# A nanobody against a DUF6957 domain-containing protein

An arginine on one of the target's loops gave this site its character, offering a positive charge, hydrogen bonds and a long side chain to pack against. The target was a DUF6957 domain-containing protein from Gammaproteobacteria, possibly a single domain of it, and the binder was a nanobody. All structures and binding effects here were computed, and only experiments could confirm them.

Target sequence: MTDDEALKFMRNKRLNVEFCLVRDWIWIDLNVTPAQLAELEKTRRQPVIIFSHRVIYDSMRRWDVGDLVRTSLLHEFRDGFLFQTLNTDYVLLGEGMRKRVALETVGRIFF

Starting nanobody: DVQLVESGGGLVQPGGSLRLSCAASESIFSDLFLAWYRQGPGEQRELVAVITFFGLQFYADSVKGRFTISRDNAKNMVYLLMSNLRPEDTAVYYCNRLFERPWGQGTQVTVSS

Backbone model:
């Protein structure tokens, strides 16, 4: 799916949802305890986030080209490309990477 | 859609302590990563501390052992307790979801004798 095709697809949806198109994304599974998982499930969230340095478009204009995007936790992944959080649909364009990271280790990435 | 309000800054002597507060909406507060940043005069904004939704804390090396990030889930508040303050801690301090925009106005901390 090209950038323009994805943009047109998301604009033709009739839902009032903010969306963001990203490339070169990294799917991160977070290792959490069973208690932490249960806490997330109470609010319909899964221990998964996406990082990307390549924002194509952001309907809320939160990021500029080249900014690091970090999503909220996954609510539902649909159609093989639609990473839905509770507040934003992220369209995962092209190829990406998948990693599993301990919650304790993820903080080291930030500093 | 959401407001972040930083407060608690002020003028303090070296070695002193100060507690910064961040009031956040429920949607911001439920985010996995909440953070404090700071920007000194003529400097780039830098990440100071991160707290997860589950209470795990991470710090920049420059503030480890002196600063404590915490959260109060009942009040939707994030705090930064700063102890043993140094002149180089002088900056405007901002809270936000990690790597998110826009920024609030921040709160000024000035450490000077």
């Amino acid at each position: 799916m090209t950038d323009d095709e994805a943009l047109k697809f998301m604009r033709n949806k009739r839902l009032n949802v903010e969306f963001c198109l990203v490339r070169d994304w990294i799917w991160i599974d977070l290792n959490v305890t069973p208690a932490q998982l249960a806490e997330l499930e109470k609010t319909r969230r899964q221990p998964v986030i996406i990082f990307s340095h390549r924002v194509i478009y952001d309907s809320m204009r939160r990021w500029d080209v080249g900014d690091l995007v970090r999503t909220s936790l996954l609510h539902e992944f649909r159609d093989g490309f639609l990473f839905q959080t509770l507040n934003t649909d992220y369209v995962l364009l092209g190829e990406g990477m998948r990693k599993r990271v301990a919650l304790e280790t993820v903080g080291r990435i930030f500093f | 859609d959401v407001q972040l309000v930083e407060s608690g800054g002020g003028l303090v002597q070296p070695g002193g302590s100060l507690r910064l507060s961040c009031a956040a909406s429920e949607s911001i507060f439920s985010d996995l990563f909440l953070a404090w940043y700071r920007q000194g005069p003529g400097e780039q904004r830098e990440l100071v501390a991160v707290i997860t939704f589950f209470g795990l804390q991470f710090y920049a090396d420059s503030v480890k052992g002196r600063f404590t990030i915490s959260r109060d889930n009942a009040k939707n508040m994030v705090y930064l307790l700063m102890s043993n303050l140094r002149p180089e801690d002088t900056a405007v301090y901002y809270c936000n979801r990690l790597f998110e925009r826009p920024w609030g106005q921040g709160t000024q901390v000035t450490v000077s004798s």

Numbering runs sequentially along each chain, with no antibody scheme. In the starting model, the binder's CDR1 and CDR3 met that arginine, Arg70, while CDR2 lay along the target's Leu103 to Phe111. Each mutant was made from and compared with the baseline, the best design up to that point.

## 1. L32V+F33H

L32V+F33H ranked lower and was set aside. In CDR1, Leu32 had rested on the target's Leu73, and Phe33 on its Arg70, Val106 and Phe110. The mutant could not be placed reliably on the target. A shorter side chain and a more polar ring may have fitted this largely nonpolar surface poorly, but their effects could not be separated.

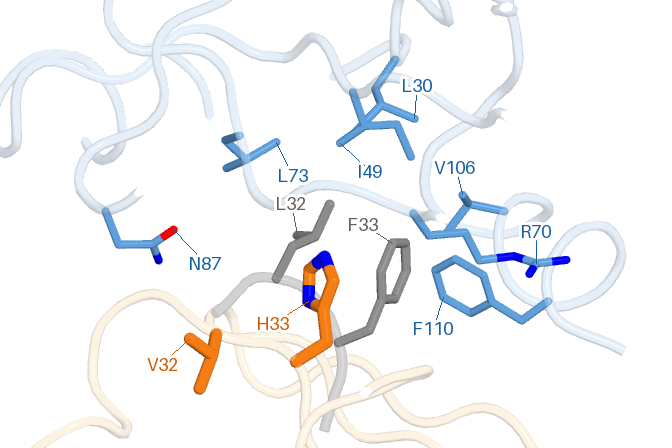
L32V+F33H near the target's Leu73, Arg70, Val106 and Phe110, with old side chains gray, new ones orange and target residues blue. Here and below, any dashes link polar atoms that lie close in one sampled model; only those that persist from model to model count as bonds in the text.

## 2. R101K

R101K left the ranking about level, so the baseline stayed. Like the arginine, the CDR3 lysine lay against the target's Arg62 and formed salt bridges with its Asp64 and Asp67; it also reached Trp63. Either positive side chain appeared to suit these aspartates.

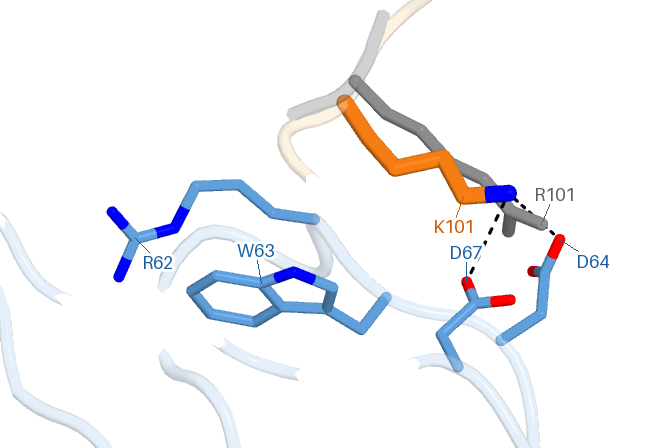
R101K beside the target's Arg62, Trp63, Asp64 and Asp67.

## 3. F33Y

F33Y was a poorer predicted binder. Tyrosine kept the contact with the target's Val106 but lost Arg70 and Phe110. Its added hydroxyl may have lacked room or a polar partner, displacing the ring.

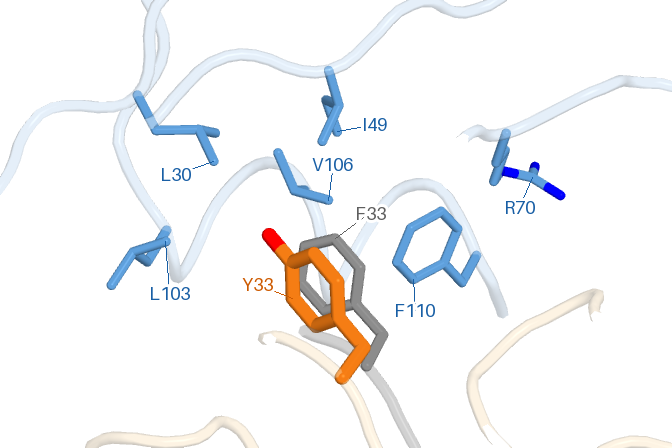
F33Y among the target's Arg70, Val106 and Phe110.

## 4. F99N

F99N ranked higher and became the baseline. In CDR3, Phe99 had packed against the target's Phe51, Leu68, Arg70 and Phe110, with a backbone hydrogen bond to Trp63. Asparagine only grazed Arg62, Trp63 and Asp67.

Elsewhere, the binder's Phe53 reached the target's Glu39 and its Phe58 reached Arg108, while Arg97 took over from Leu98 the backbone hydrogen bond to Arg70. Removing the bulky ring may have let the loops settle better.

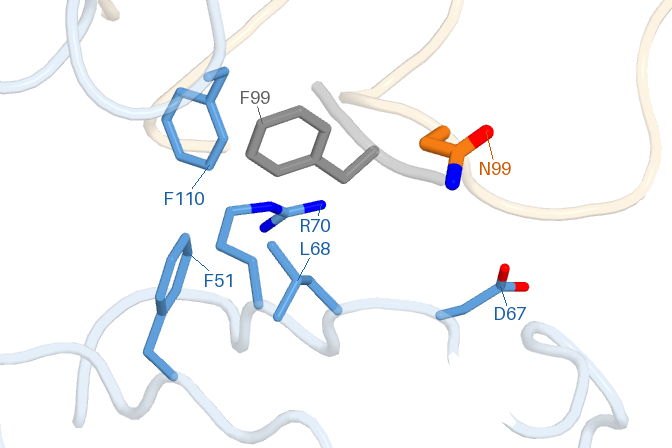
F99N near the target's Phe51, Asp67, Leu68, Arg70 and Phe110.

## 5. L98V

L98V gave a poorer predicted binder. The CDR3 valine still touched the target's Phe110 and gained a backbone hydrogen bond to Arg70, but the binder's Arg97 lost its own. The binder's Phe58 also came away from Phe111, and its Glu100 from Trp63. The shorter side chain may have shifted the loop.

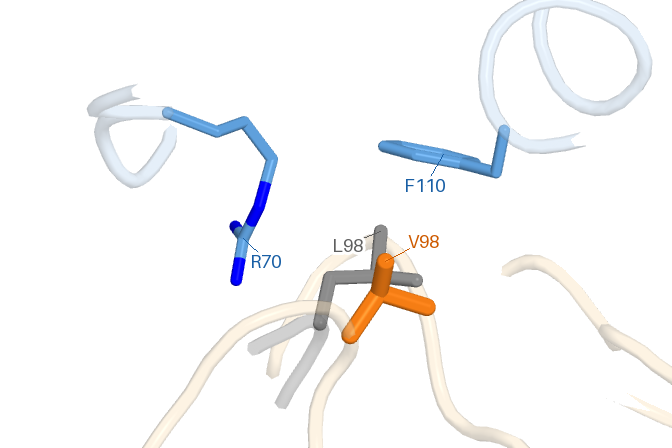
L98V beside the target's Arg70 and Phe110.

## 6. V50I+R101K

V50I+R101K was a better predicted binder, and both mutations were carried forward. In CDR2, Val50 had touched only the target's Phe111, whereas the larger isoleucine also covered Gly107 and Phe110. Lys101 preserved arginine's packing and backbone hydrogen bond with Arg62 and its salt bridge to Asp64, and added Trp63.

Since R101K alone had been neutral on an earlier baseline, fuller nonpolar packing by Ile50 was the likelier cause, though V50I was never tested alone.

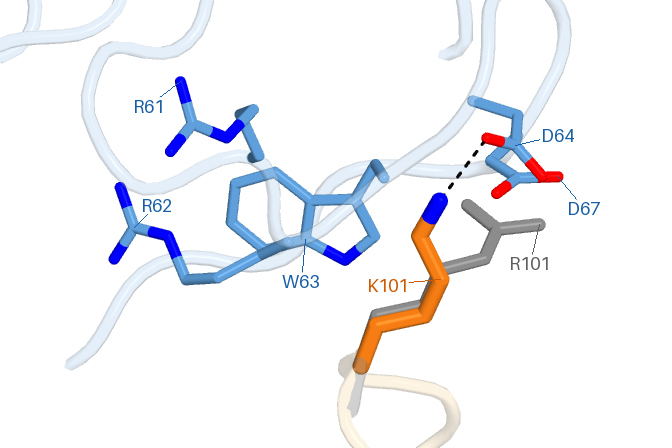
R101K beside the target's Arg61, Arg62, Trp63, Asp64 and Asp67.

## 7. L98V

Repeated on the new baseline, L98V again ranked lower. Valine retained the target's Phe110 and once more took the Arg70 backbone hydrogen bond from the binder's Arg97. This time the binder's Phe54 lost Glu39 and its Lys101 lost Trp63. The repeat suggested that leucine's reach helped position CDR3.

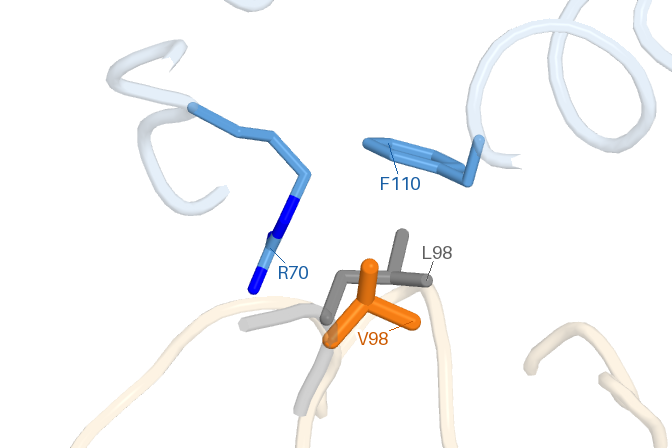
L98V with the target's Arg70 and Phe110.

## 8. F54S

With F54S, the design ranked far lower. The CDR2 ring had bridged the target's Leu103 and its helical residues Gln36, Glu39 and Leu40. The serine mutant had no dependable modelled position on the target, probably because so small and polar a side chain could not replace that packing.

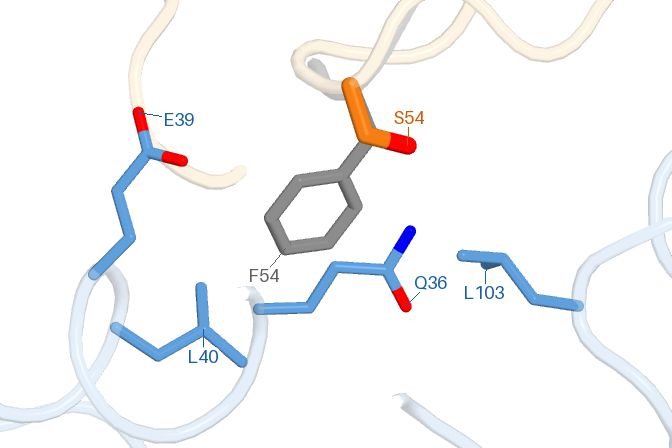
F54S, laid onto the earlier design's pose, near the target's Gln36, Glu39, Leu40 and Leu103.

## 9. L56V

L56V yielded a better predicted binder and became the baseline. In CDR2, valine met the same target residues as leucine, Leu103 and Glu104, while the binder's Phe54 lost contact with Glu39. These contacts did not explain the gain.

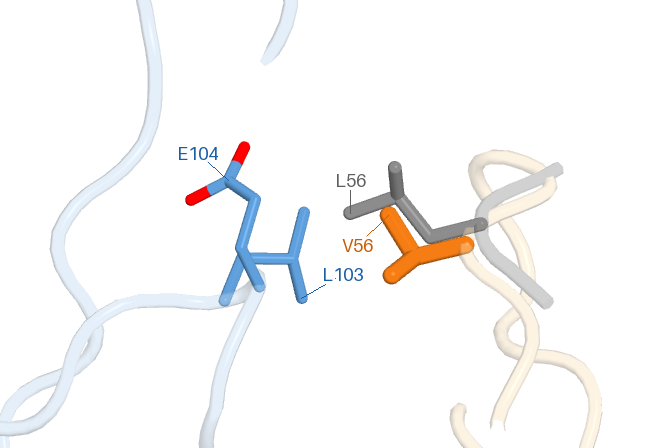
L56V against the target's Leu103 and Glu104.

## 10. F58L+N99R

F58L+N99R was a far poorer predicted binder. In CDR2, Leu58 kept the target's Glu104, Gly107, Arg108 and Phe111 but lost Thr105. Arg99 merely brushed Trp63, where asparagine had also grazed Arg62 and Asp67.

The binder's Leu32 gained Leu103, and its Phe33 traded Ile49 and Phe110 for Leu103 and Gly107. Its Ile50 also left Phe110. This suggested that the nonpolar core had slipped, though neither mutation could be singled out.

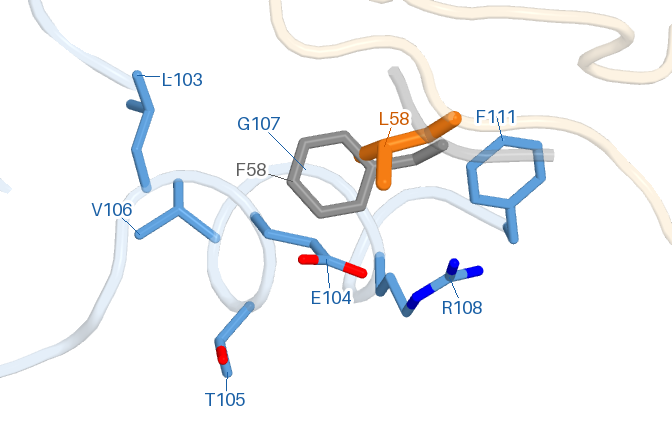
F58L along the target's Glu104, Thr105, Gly107, Arg108 and Phe111.

## 11. F33W

F33W ranked lower. Tryptophan kept phenylalanine's target partners, Ile49, Arg70, Val106 and Phe110, but its neighbors rearranged. The binder's Asp31 switched its salt bridge from Arg70 to Arg45, its Ser30 lost the backbone hydrogen bond to Arg45, and its Leu32 left Ile49. Although the binder's Phe53 gained Leu73, the larger ring seemed to push CDR1 out of place.

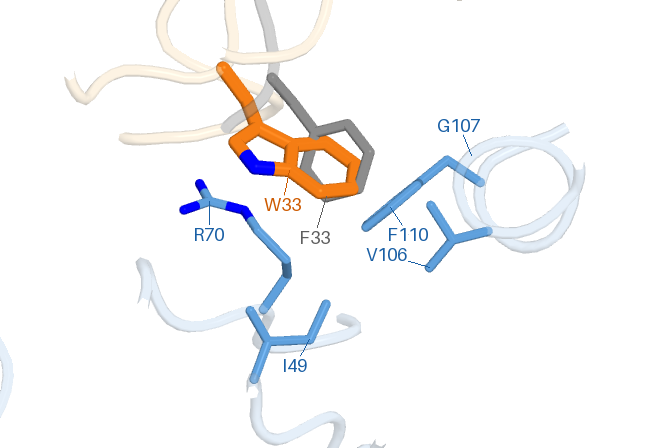
F33W among the target's Ile49, Arg70, Val106, Gly107 and Phe110.

## 12. F33P

F33P was also a poorer predicted binder. Proline made no lasting contact with the target, and the binder's Ser30, Asp31 and Leu32 changed contacts as they had with tryptophan. The binder's Phe53 gained the target's Leu30 and Ile49, apparently without making up the loss. Proline probably left the pocket unfilled and may have constrained the loop.

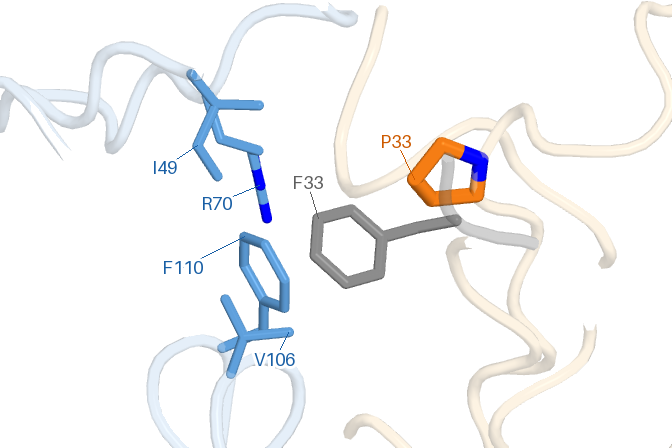
F33P near the target's Ile49, Arg70, Val106 and Phe110.

## 13. S30E+K101D

The S30E+K101D mutant ranked far lower. In CDR1, Glu30 retained serine's backbone hydrogen bond to the target's Arg45. Asp101 lost the Asp64 salt bridge and both the packing and the hydrogen bond with Arg62, and the binder's Glu100 stopped packing against Arg62. Repulsion from Asp64 was a plausible cause, but S30E could have contributed.

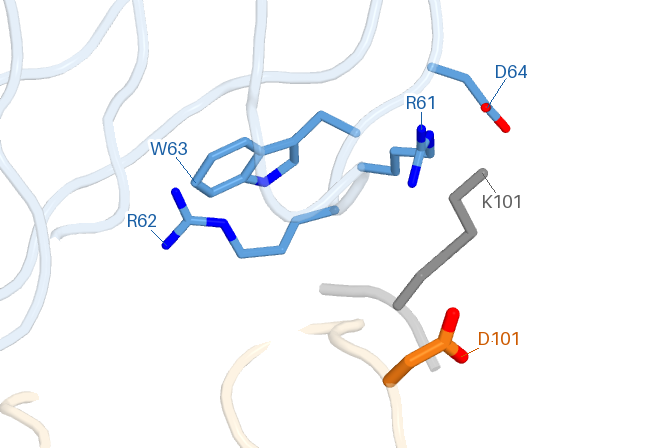
K101D near the target's Arg61, Arg62, Trp63 and Asp64.

## 14. R97K

R97K ranked about the same and was not kept. In CDR3, lysine preserved both the backbone hydrogen bond to the target's Arg70 and the positive charge close to it. A main-chain bond can survive a side-chain swap, which may explain the tolerance.

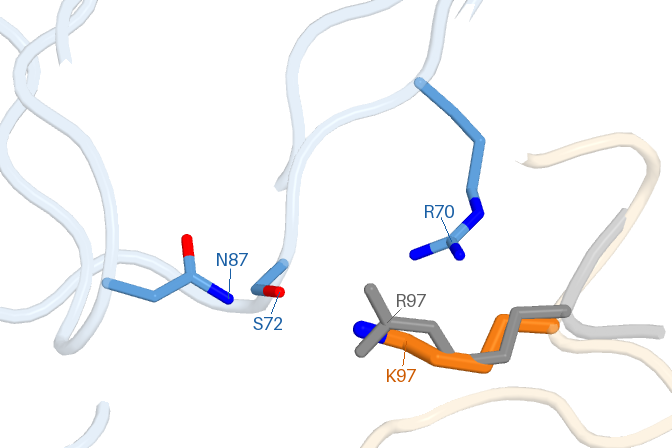
R97K near the target's Arg70, Ser72 and Asn87.

## 15. L98A

L98A made a poorer predicted binder. Alanine gave up the target's Phe110 and gained a backbone hydrogen bond to Trp63. The binder's Arg97 no longer held its charge near Arg70, but its Glu100 also lost a salt bridge there. As with valine, a shorter side chain seemed to seat CDR3 less well.

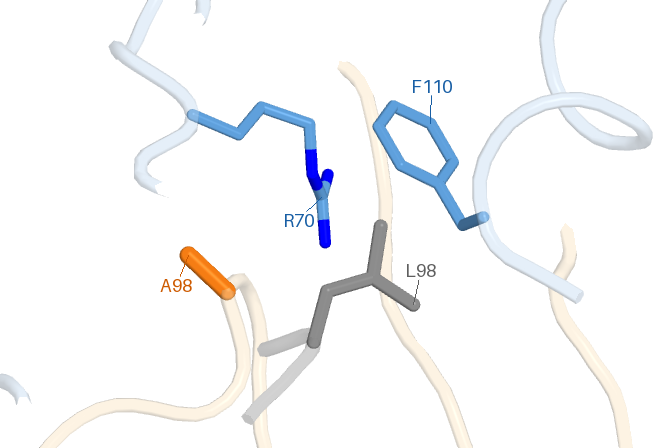
L98A beside the target's Arg70 and Phe110.

## 16. Y59M

Y59M brought no clear change in rank and was not adopted. Both residues at this CDR2 position formed a backbone hydrogen bond to the target's Arg108, so the aromatic ring appeared dispensable for that contact.

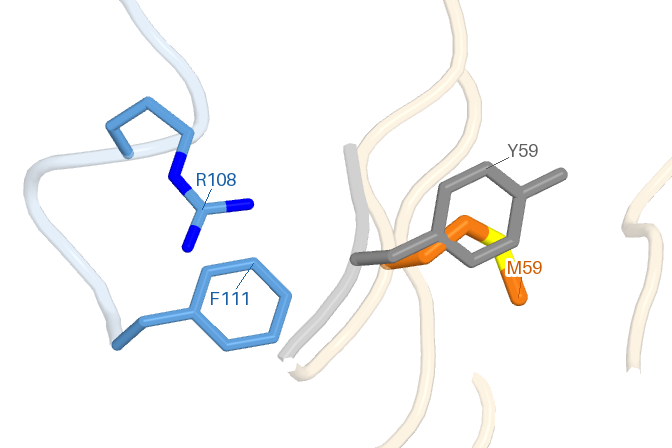
Y59M near the target's Arg108 and Phe111.

## The best design and what the predictions favor

The best design carried V50I+L56V+F99N+R101K. It ranked far higher than the start, and its interface was predicted with confidence.

Final nanobody: DVQLVESGGGLVQPGGSLRLSCAASESIFSDLFLAWYRQGPGEQRELVAIITFFGVQFYADSVKGRFTISRDNAKNMVYLLMSNLRPEDTAVYYCNRLNEKPWGQGTQVTVSS

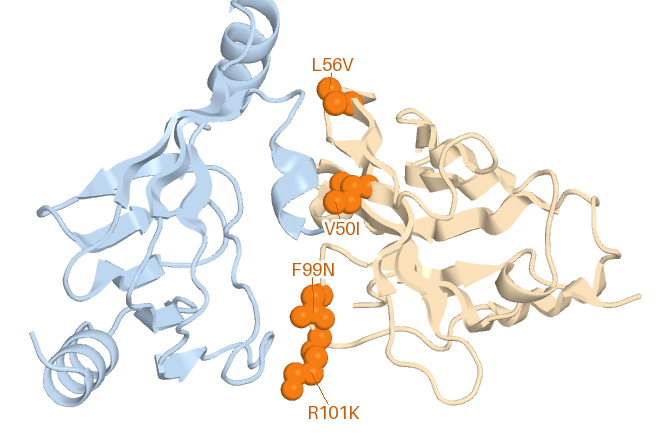
The whole final complex, with the target pale blue, the binder pale orange and side chains that differ from the start as orange spheres.

The predictions favored well-fitted nonpolar packing on the target's Val106, Gly107, Phe110 and Phe111. The binder's Phe33 outranked tyrosine, tryptophan and proline, and its Leu98 outranked shorter residues. Ile50 and Phe58 lay on the same surface, though their support came from paired mutations. Nearby, the models preferred the binder's Phe54 against the target's Leu40 and Leu103, a compact valine at binder position 56, and a small polar asparagine over phenylalanine at 99.

Around this core, the binder's Asp31 and Glu100 paired with the target's Arg70, and lysine or arginine at 101 suited the target's Asp64. Binder positions 59 and 97, which bonded through the backbone, tolerated the swaps tried. The predictions argued against replacing Phe33, shortening Leu98 or removing the Phe54 ring and, less directly, against replacing Phe58 or placing an acid at 101.